The target is a WYL domain-containing protein from Bacillaceae, possibly a single domain of it. Its site is a patch of β-strands with exposed hydrophobic side chains, bordered by helical and loop residues, several of them charged.

Target sequence: MLGLFKNSLDNKQKLIIFYIDSDNKVTERYIRVIEIKENSILAYCFYRKQVRTFNMENILSAGKVRKKVGA

Starting nanobody, numbered sequentially along the chain: DVQLVESGGGLVQPGGSLRLSCAASGFTSSINAMGWFRQAPGKEREFIGAIKISNGQKFYAVSVKGRFTISRDNSKNTLYLQMNSLRPEDTAVYYCAAFDRDYYNYNIDIYWGQGTLVTVSS

The two are predicted to dock like this:
């Protein structure tokens, strides 16, 4: 996961994460990483249109957002 | 690749109990978490709970907290769901899921099993 977060930080790569929220629900979040901290990331959340902190232990999975061209 | 096979579904009366199993095989070393989802007829797939592989931390949906218990047998690569105090609204197909730590391929983001049916009815 750290490599994906660094790529997002360095190259403004949009990511999708599966995240456990404070209500214990799995949520699908589209983010762009702003800062990588020891146990968390600071990222722009596209759905909320806000910068938010995501605890790394609550991130179940992370990947690159698919680029849909001509589909 | 990771393969997941669920088992243990069936018919049970309200108030009853049932234990589901999920056997994981293949390339499992990159899996960060495993969990359970369910889908009732005409509804969207719903998260039930998950366990982090590294530290055993568990998460439960509010709808099942206190009634369902997730556990894992590390020696068998098997995930369990103990379902107690079952209700008719728990009727669904239950799916095992595995969350890869990170995926660089746009084709695979979550591994899914084929599901096992649980029916709670008199």
């Amino acid at each position: 996961m750290l490599g994906l977060f660094k790529n997002s930080l360095d190259n403004k790569q949009k990511l999708i994460i599966f995240y456990i929220d404070s209500d214990n629900k799995v949520t699908e979040r589209y983010i762009r990483v702003i800062e990588i901290k020891e146990n968390s990331i600071l990222a722009y959340c596209f759905y909320r249109k806000q910068v938010r902190t995501f605890n790394m232990e609550n991130i179940l999975s992370a990947g690159k957002v698919r680029k849909k061209v001509g589909a | 690749d990771v393969q997941l096979v669920e088992s243990g579904g069936g018919l049970v009366q309200p108030g009853g109990s049932l234990r589901l199993s999920c056997a994981a095989s293949g390339f499992t070393s990159s899996i960060n978490a495993m969990g359970w989802f369910r889908q009732a007829p005409g509804k969207e797939r719903e998260f039930i709970g998950a366990i982090k592989i590294s530290n055993g931390q568990k998460f439960y949906a509010v709808s099942v907290k206190g009634r369902f218990t997730i556990s894992r047998d590390n020696s068998k690569n098997t995930l369990y769901l103990q379902m107690n105090s079952l209700r008719p609204e728990d009727t669904a197909v239950y799916y095992c899921a595995a969350f890869d730590r990170d995926y660089y391929n746009y084709n695979i983001d979550i591994y899914w099993g084929q599901g096992t049916l649980v029916t709670v009815s008199s």

All structures and outcomes here are computed, with none measured by experiment. Each mutant is made from the best design so far, called the template, and compared with it.

The first mutant changes phenylalanine 99 to threonine in CDR3, where the ring rests against target Phe18, Leu60 and Ser61. It is predicted to perform far worse than the template. No reliable pose emerges, but threonine is probably too small to cover this hydrophobic patch.

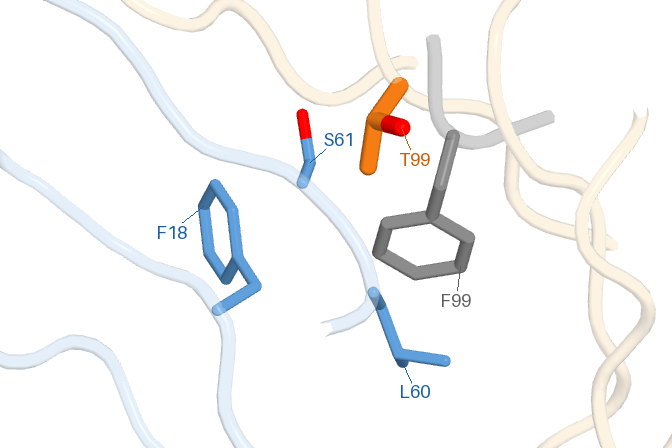
Phenylalanine 99 (gray) to threonine (orange), with target Phe18, Leu60 and Ser61 (blue). These views use one predicted model apiece and draw its polar contacts as dashes; the text counts only contacts that most of the models share.

In CDR2, phenylalanine 59 to aspartate replaces a ring lying against target Ile20. Modelled binding is much weaker. The complex cannot be placed with confidence, and a carboxylate plausibly makes a poor partner for isoleucine.

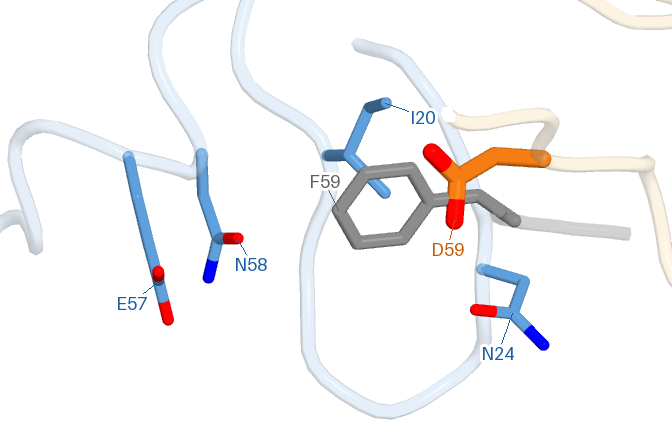
Phenylalanine 59 to aspartate, with target Ile20 and Glu57.

Aspartate 102 to methionine alters a CDR3 residue that touches target Met1 and Leu4 and hydrogen-bonds to the Met1 backbone. Predicted affinity falls. The new geometry is uncertain, but methionine is unlikely to reproduce that hydrogen bond.

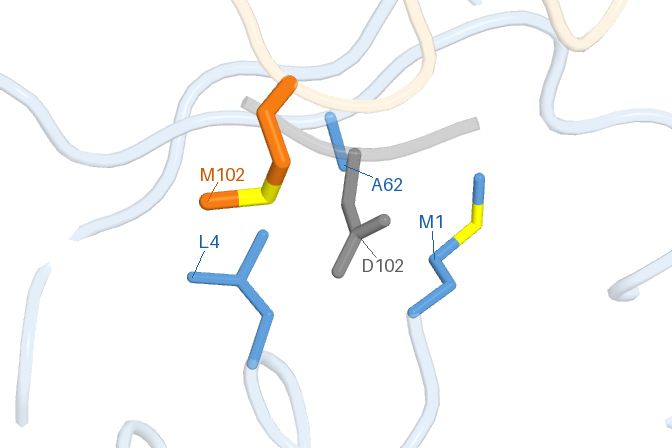
Aspartate 102 to methionine, with target Met1 and Leu4.

Tyrosine 106 to phenylalanine removes a hydroxyl from a CDR3 residue that lies along target Lys64, Val65 and Arg66, its backbone hydrogen-bonded to Arg66. In the model, complex formation seems essentially unaffected, and the template is retained. The ring now meets target Arg66 and Lys67, suggesting that the hydroxyl is dispensable.

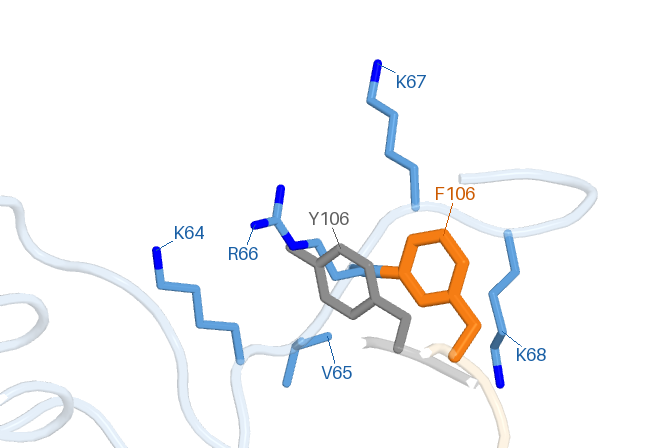
Tyrosine 106 to phenylalanine, with target Lys64 through Lys68.

Phenylalanine 99 to aspartate puts a charge where the ring meets target Phe18, Leu60 and Ser61. This mutant is expected to perform far worse than the template. It too lacks a dependable pose, and as with threonine, loss of a broad nonpolar surface is the likely cause.

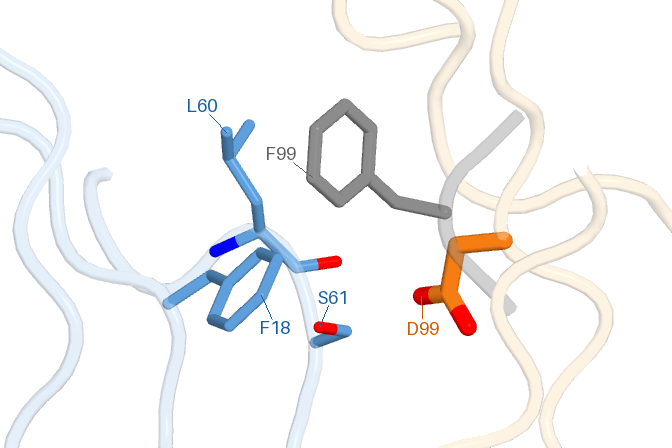
Phenylalanine 99 to aspartate, with target Phe18, Leu60 and Ser61.

The next mutant combines tyrosine 103 to leucine, tyrosine 104 to leucine and aspartate 109 to isoleucine, all in CDR3. Tyr103 touches target Ala62 and Gly63, pairing backbones with Ala62, while Tyr104 meets target Leu4 and Asp109 meets target Phe18. Predicted binding is much weaker. No trustworthy pose results; the rings may help seat the loop, but the three effects cannot be separated.

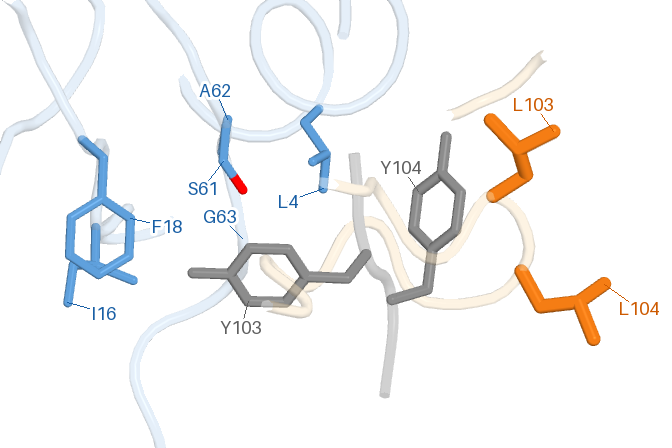
Tyrosines 103 and 104 to leucine, laid onto the template's pose, with target Leu4, Ala62 and Gly63.

Tyrosine 106 to isoleucine replaces the ring beside target Lys64, Val65 and Arg66 with a branched chain. Computed affinity drops, and the pose is unresolved. Since phenylalanine is tolerated, a flat ring seems to matter more here than hydrophobicity alone.

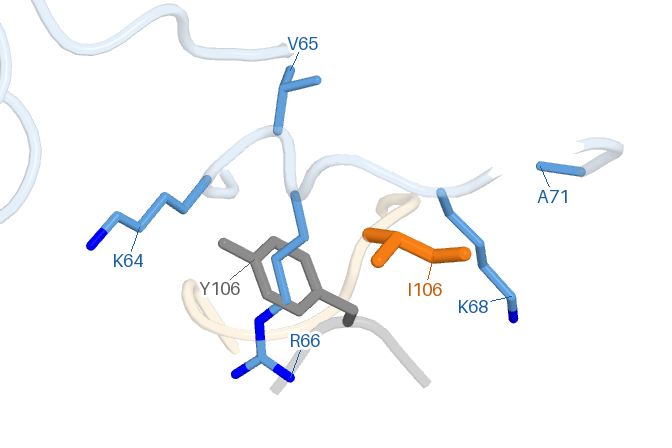
Tyrosine 106 to isoleucine, with target Lys64, Val65 and Arg66.

Glutamine 57 to arginine in CDR2 comes with asparagine 107 to tyrosine and isoleucine 108 to alanine in CDR3. Gln57 only grazes target Glu57, Asn107 grazes target Arg66, and Ile108 has no consistent partner. Together the substitutions are predicted to favor complex formation, and this mutant becomes the template.

In a shifted pose, Tyr107 lies along target Lys64, Val65 and Arg66, Ala108 fits against target Phe18 and Ala62, and Arg57 remains peripheral. Binder Lys52 gains hydrogen bonds to the target backbone, while Asp102 loses its own. A larger ring beside a smaller neighbor may let the loop settle closer, although no single substitution can be credited.

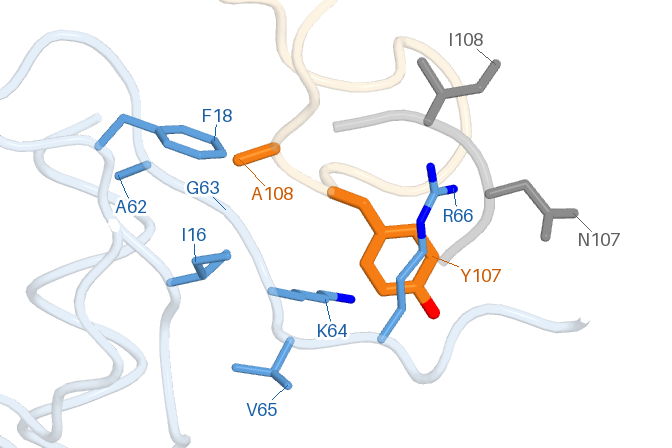
Asparagine 107 to tyrosine and isoleucine 108 to alanine, with the old binder laid onto the new pose, near target Phe18, Ala62 and Arg66.

Phenylalanine 59 to asparagine replaces a ring that now contacts target Ile20, Asn58 and Leu60. The mutant's predicted performance is far below the template's, with no reliable pose. A neutral amide fares as badly as aspartate, which points to lost hydrophobic packing beyond any effect of charge.

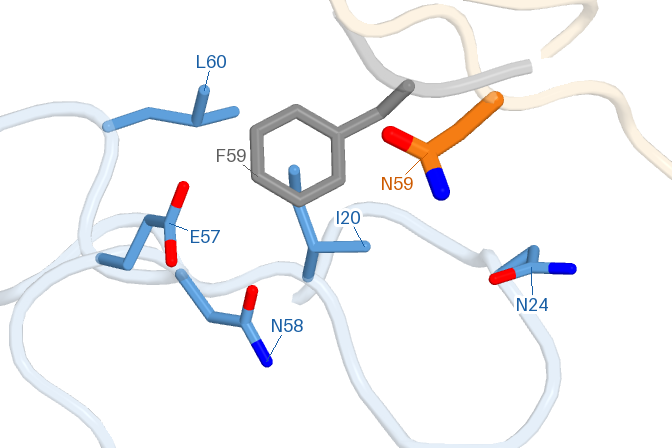
Phenylalanine 59 to asparagine, with target Ile20, Asn58 and Leu60.

Isoleucine 110 to aspartate changes a CDR3 side chain resting on target Phe18. The binder is expected to bind more weakly. The aspartate finds no lasting contact, the pose shifts, and binder Ala33 and Ala50 leave target Leu60. The isoleucine probably helps hold the binder over the hydrophobic patch.

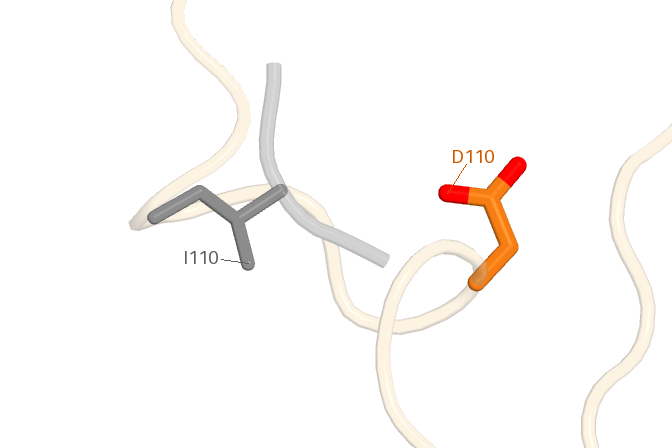
Isoleucine 110 to aspartate, with the old binder laid onto the new pose and no target residue close enough to draw.

Aspartate 100 to tyrosine alters a CDR3 position with no stable target contact in this template. Predicted affinity rises, and the substitution is carried forward. Tyr100 only brushes target Ser61, so direct contacts do not explain the gain.

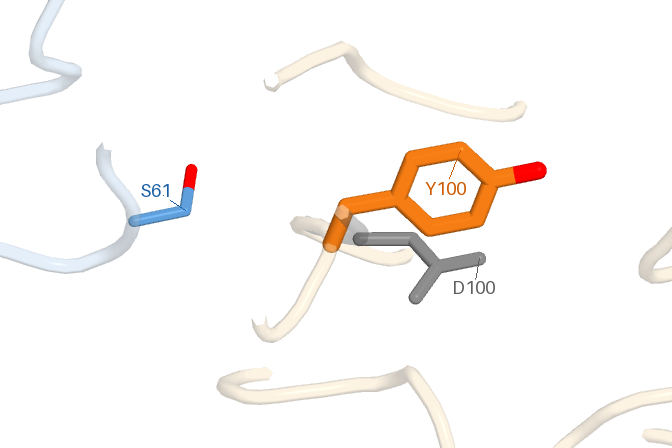
Aspartate 100 to tyrosine, with target Ser61.

Aspartate 109 to tyrosine replaces a residue that now forms a salt bridge with target Arg66. In the model this favors complex formation, and the mutant becomes the template. Tyr109 makes only glancing contact with target Phe18, leaving the reason unclear. The salt bridge may have contributed little, as is common when water competes for the charges.

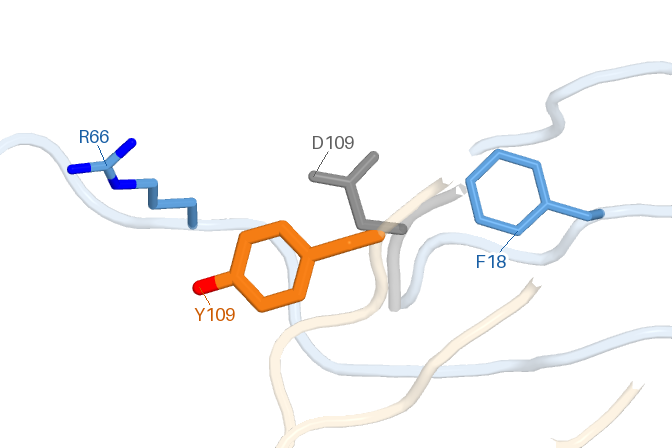
Aspartate 109 to tyrosine, with target Phe18 and Arg66.

Arginine 101 to lysine changes a CDR3 residue that leans on target Leu4 and hydrogen-bonds to the backbone of target Ala62. The mutant is predicted to perform worse than the template. Lysine merely skims target Ser61 and Ala62, suggesting that charge cannot replace arginine's reach and hydrogen-bonding geometry.

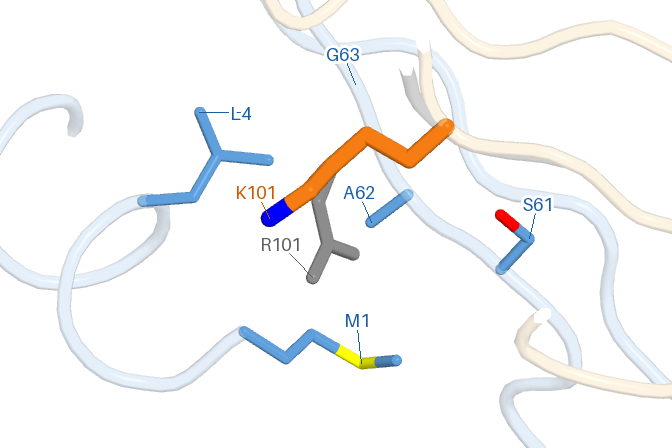
Arginine 101 to lysine, with target Leu4, Ser61 and Ala62.

Arginine 101 to proline exchanges the same partner of target Leu4 and Ala62 for a compact ring. Modelled binding is weaker. Proline hardly reaches target Ser61 and Ala62, and binder Phe37 and Phe99 lose contact with target Val26. Again, the missing arginine contacts are a likely cause.

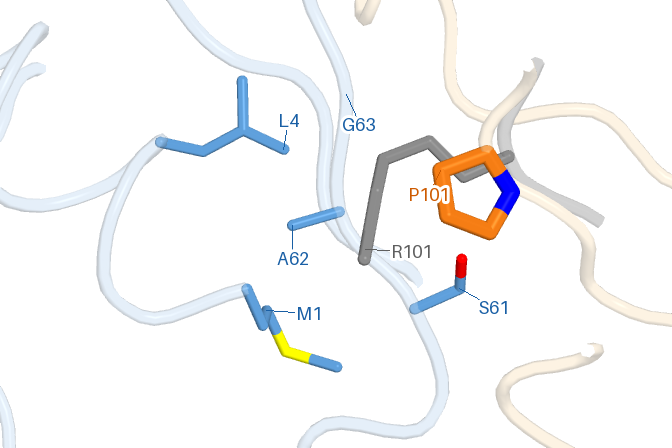
Arginine 101 to proline, with target Leu4, Ser61 and Ala62.

Another mutant joins arginine 57 to serine, phenylalanine 59 to glutamate and tyrosine 107 to phenylalanine. Arg57 by now forms a salt bridge with target Glu57, Phe59 covers target Ile20, Asn58 and Leu60, and Tyr107 lines target Lys64 through Arg66. Predicted affinity falls sharply. Phe107 keeps the ring's contacts, Ser57 disengages, and Glu59 still touches target Ile20 but sits near target Glu57. Repulsion, reduced packing and the lost salt bridge may all contribute.

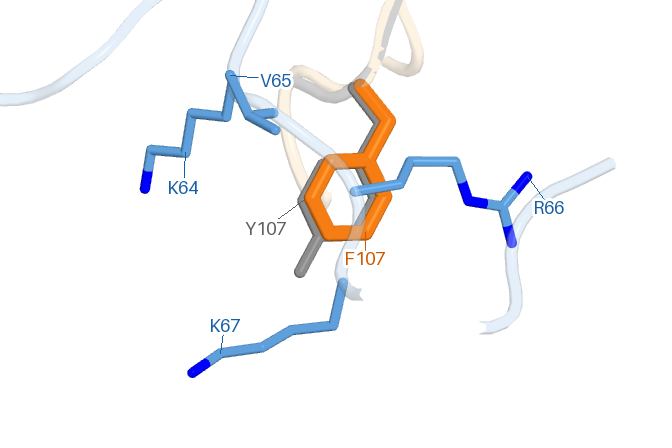
Tyrosine 107 to phenylalanine, with target Lys64 through Lys67.

Asparagine 32 to arginine in CDR1 accompanies arginine 57 to serine and tyrosine 109 to proline. Asn32 hydrogen-bonds to target Ser61, Arg57 pairs with target Glu57, and Tyr109 grazes target Phe18. The combination is predicted to strongly disfavor complex formation. In a shifted pose, Arg32 lacks the hydrogen bond, Ser57 hydrogen-bonds to target Glu57, and Pro109 stays marginal. Binder Arg101 also loses its contacts, so the cost may be spread across the interface.

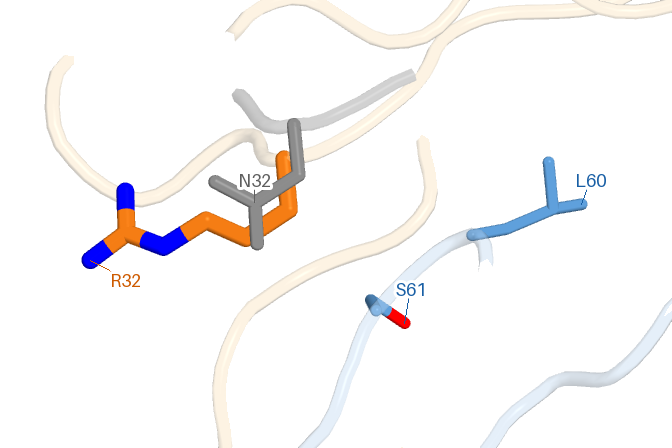
Asparagine 32 to arginine, with target Leu60 and Ser61.

Tyrosine 107 to lysine replaces the ring along target Lys64, Val65 and Arg66. This mutant is expected to perform worse than the template. Of those partners lysine keeps only Arg66, so it probably suffers from both reduced packing and like-charge repulsion.

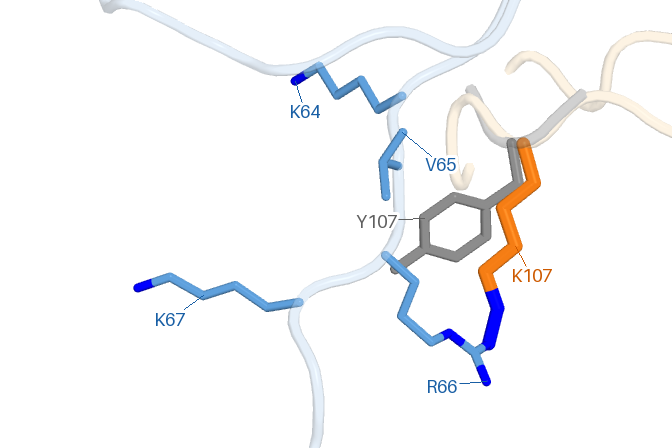
Tyrosine 107 to lysine, with target Lys64 through Lys67.

Arginine 101 to threonine, tyrosine 107 to aspartate and alanine 108 to proline are made together. Arg101 engages target Leu4 and Ala62, Tyr107 lines target Lys64 through Arg66, and Ala108 lightly touches the strands around target Phe18. Computed binding is weaker. Thr101 meets target Met1 and Leu4, Asp107 hydrogen-bonds through its backbone to target Arg66, and Pro108 has no consistent contact. Losing the ring and the arginine's hydrogen bond may explain this, though neither is isolated here.

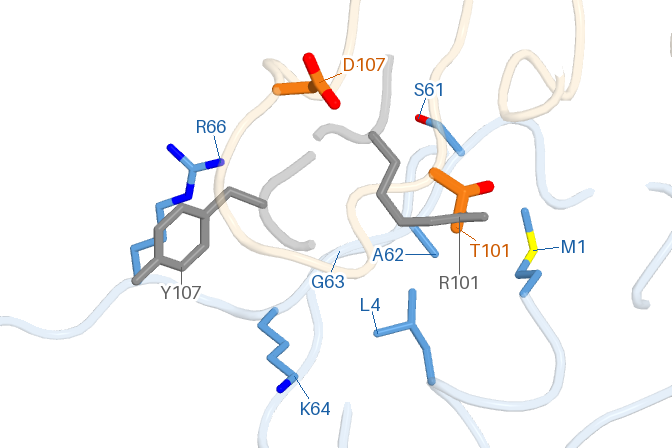
Arginine 101 to threonine and tyrosine 107 to aspartate, with target Met1, Leu4 and Arg66.

The best design carries glutamine 57 to arginine, aspartate 100 to tyrosine, asparagine 107 to tyrosine, isoleucine 108 to alanine and aspartate 109 to tyrosine. It is predicted to perform far better than the starting nanobody, with moderate confidence in the modelled interface.

Final sequence: DVQLVESGGGLVQPGGSLRLSCAASGFTSSINAMGWFRQAPGKEREFIGAIKISNGRKFYAVSVKGRFTISRDNSKNTLYLQMNSLRPEDTAVYYCAAFYRDYYNYYAYIYWGQGTLVTVSS

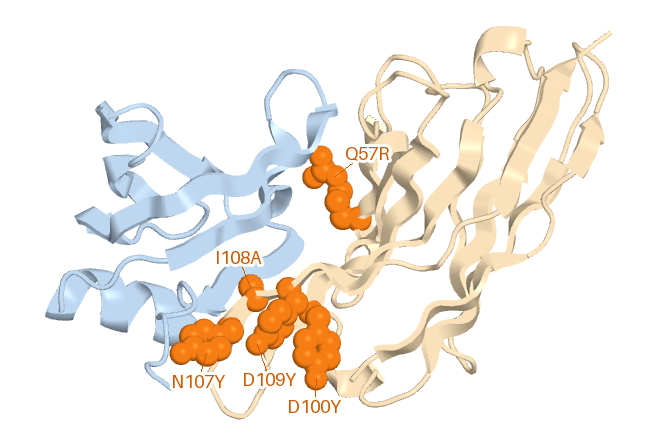
The final complex, with the target pale blue, the binder pale orange and side chains that differ from the start as orange spheres.

The predictions favor a binder that covers target Phe18, Ile20 and Leu60 with hydrophobic side chains, above all Phe59 and Phe99, supported by Ile110. They also favor aromatic rings at binder positions 106 and 107, along target Lys64 through Arg66, and arginine at 101 to reach the target backbone. Tyrosine is preferred to aspartate at 100 and 109, for reasons the contacts leave open. Binder Asn32, Lys52 and Arg57 supply polar contacts, though their individual worth, like that of Ala108, is untested.

The predictions disfavor small polar or acidic residues over the hydrophobic patch, methionine in place of binder Asp102, and like charges beside target Glu57 or Arg66.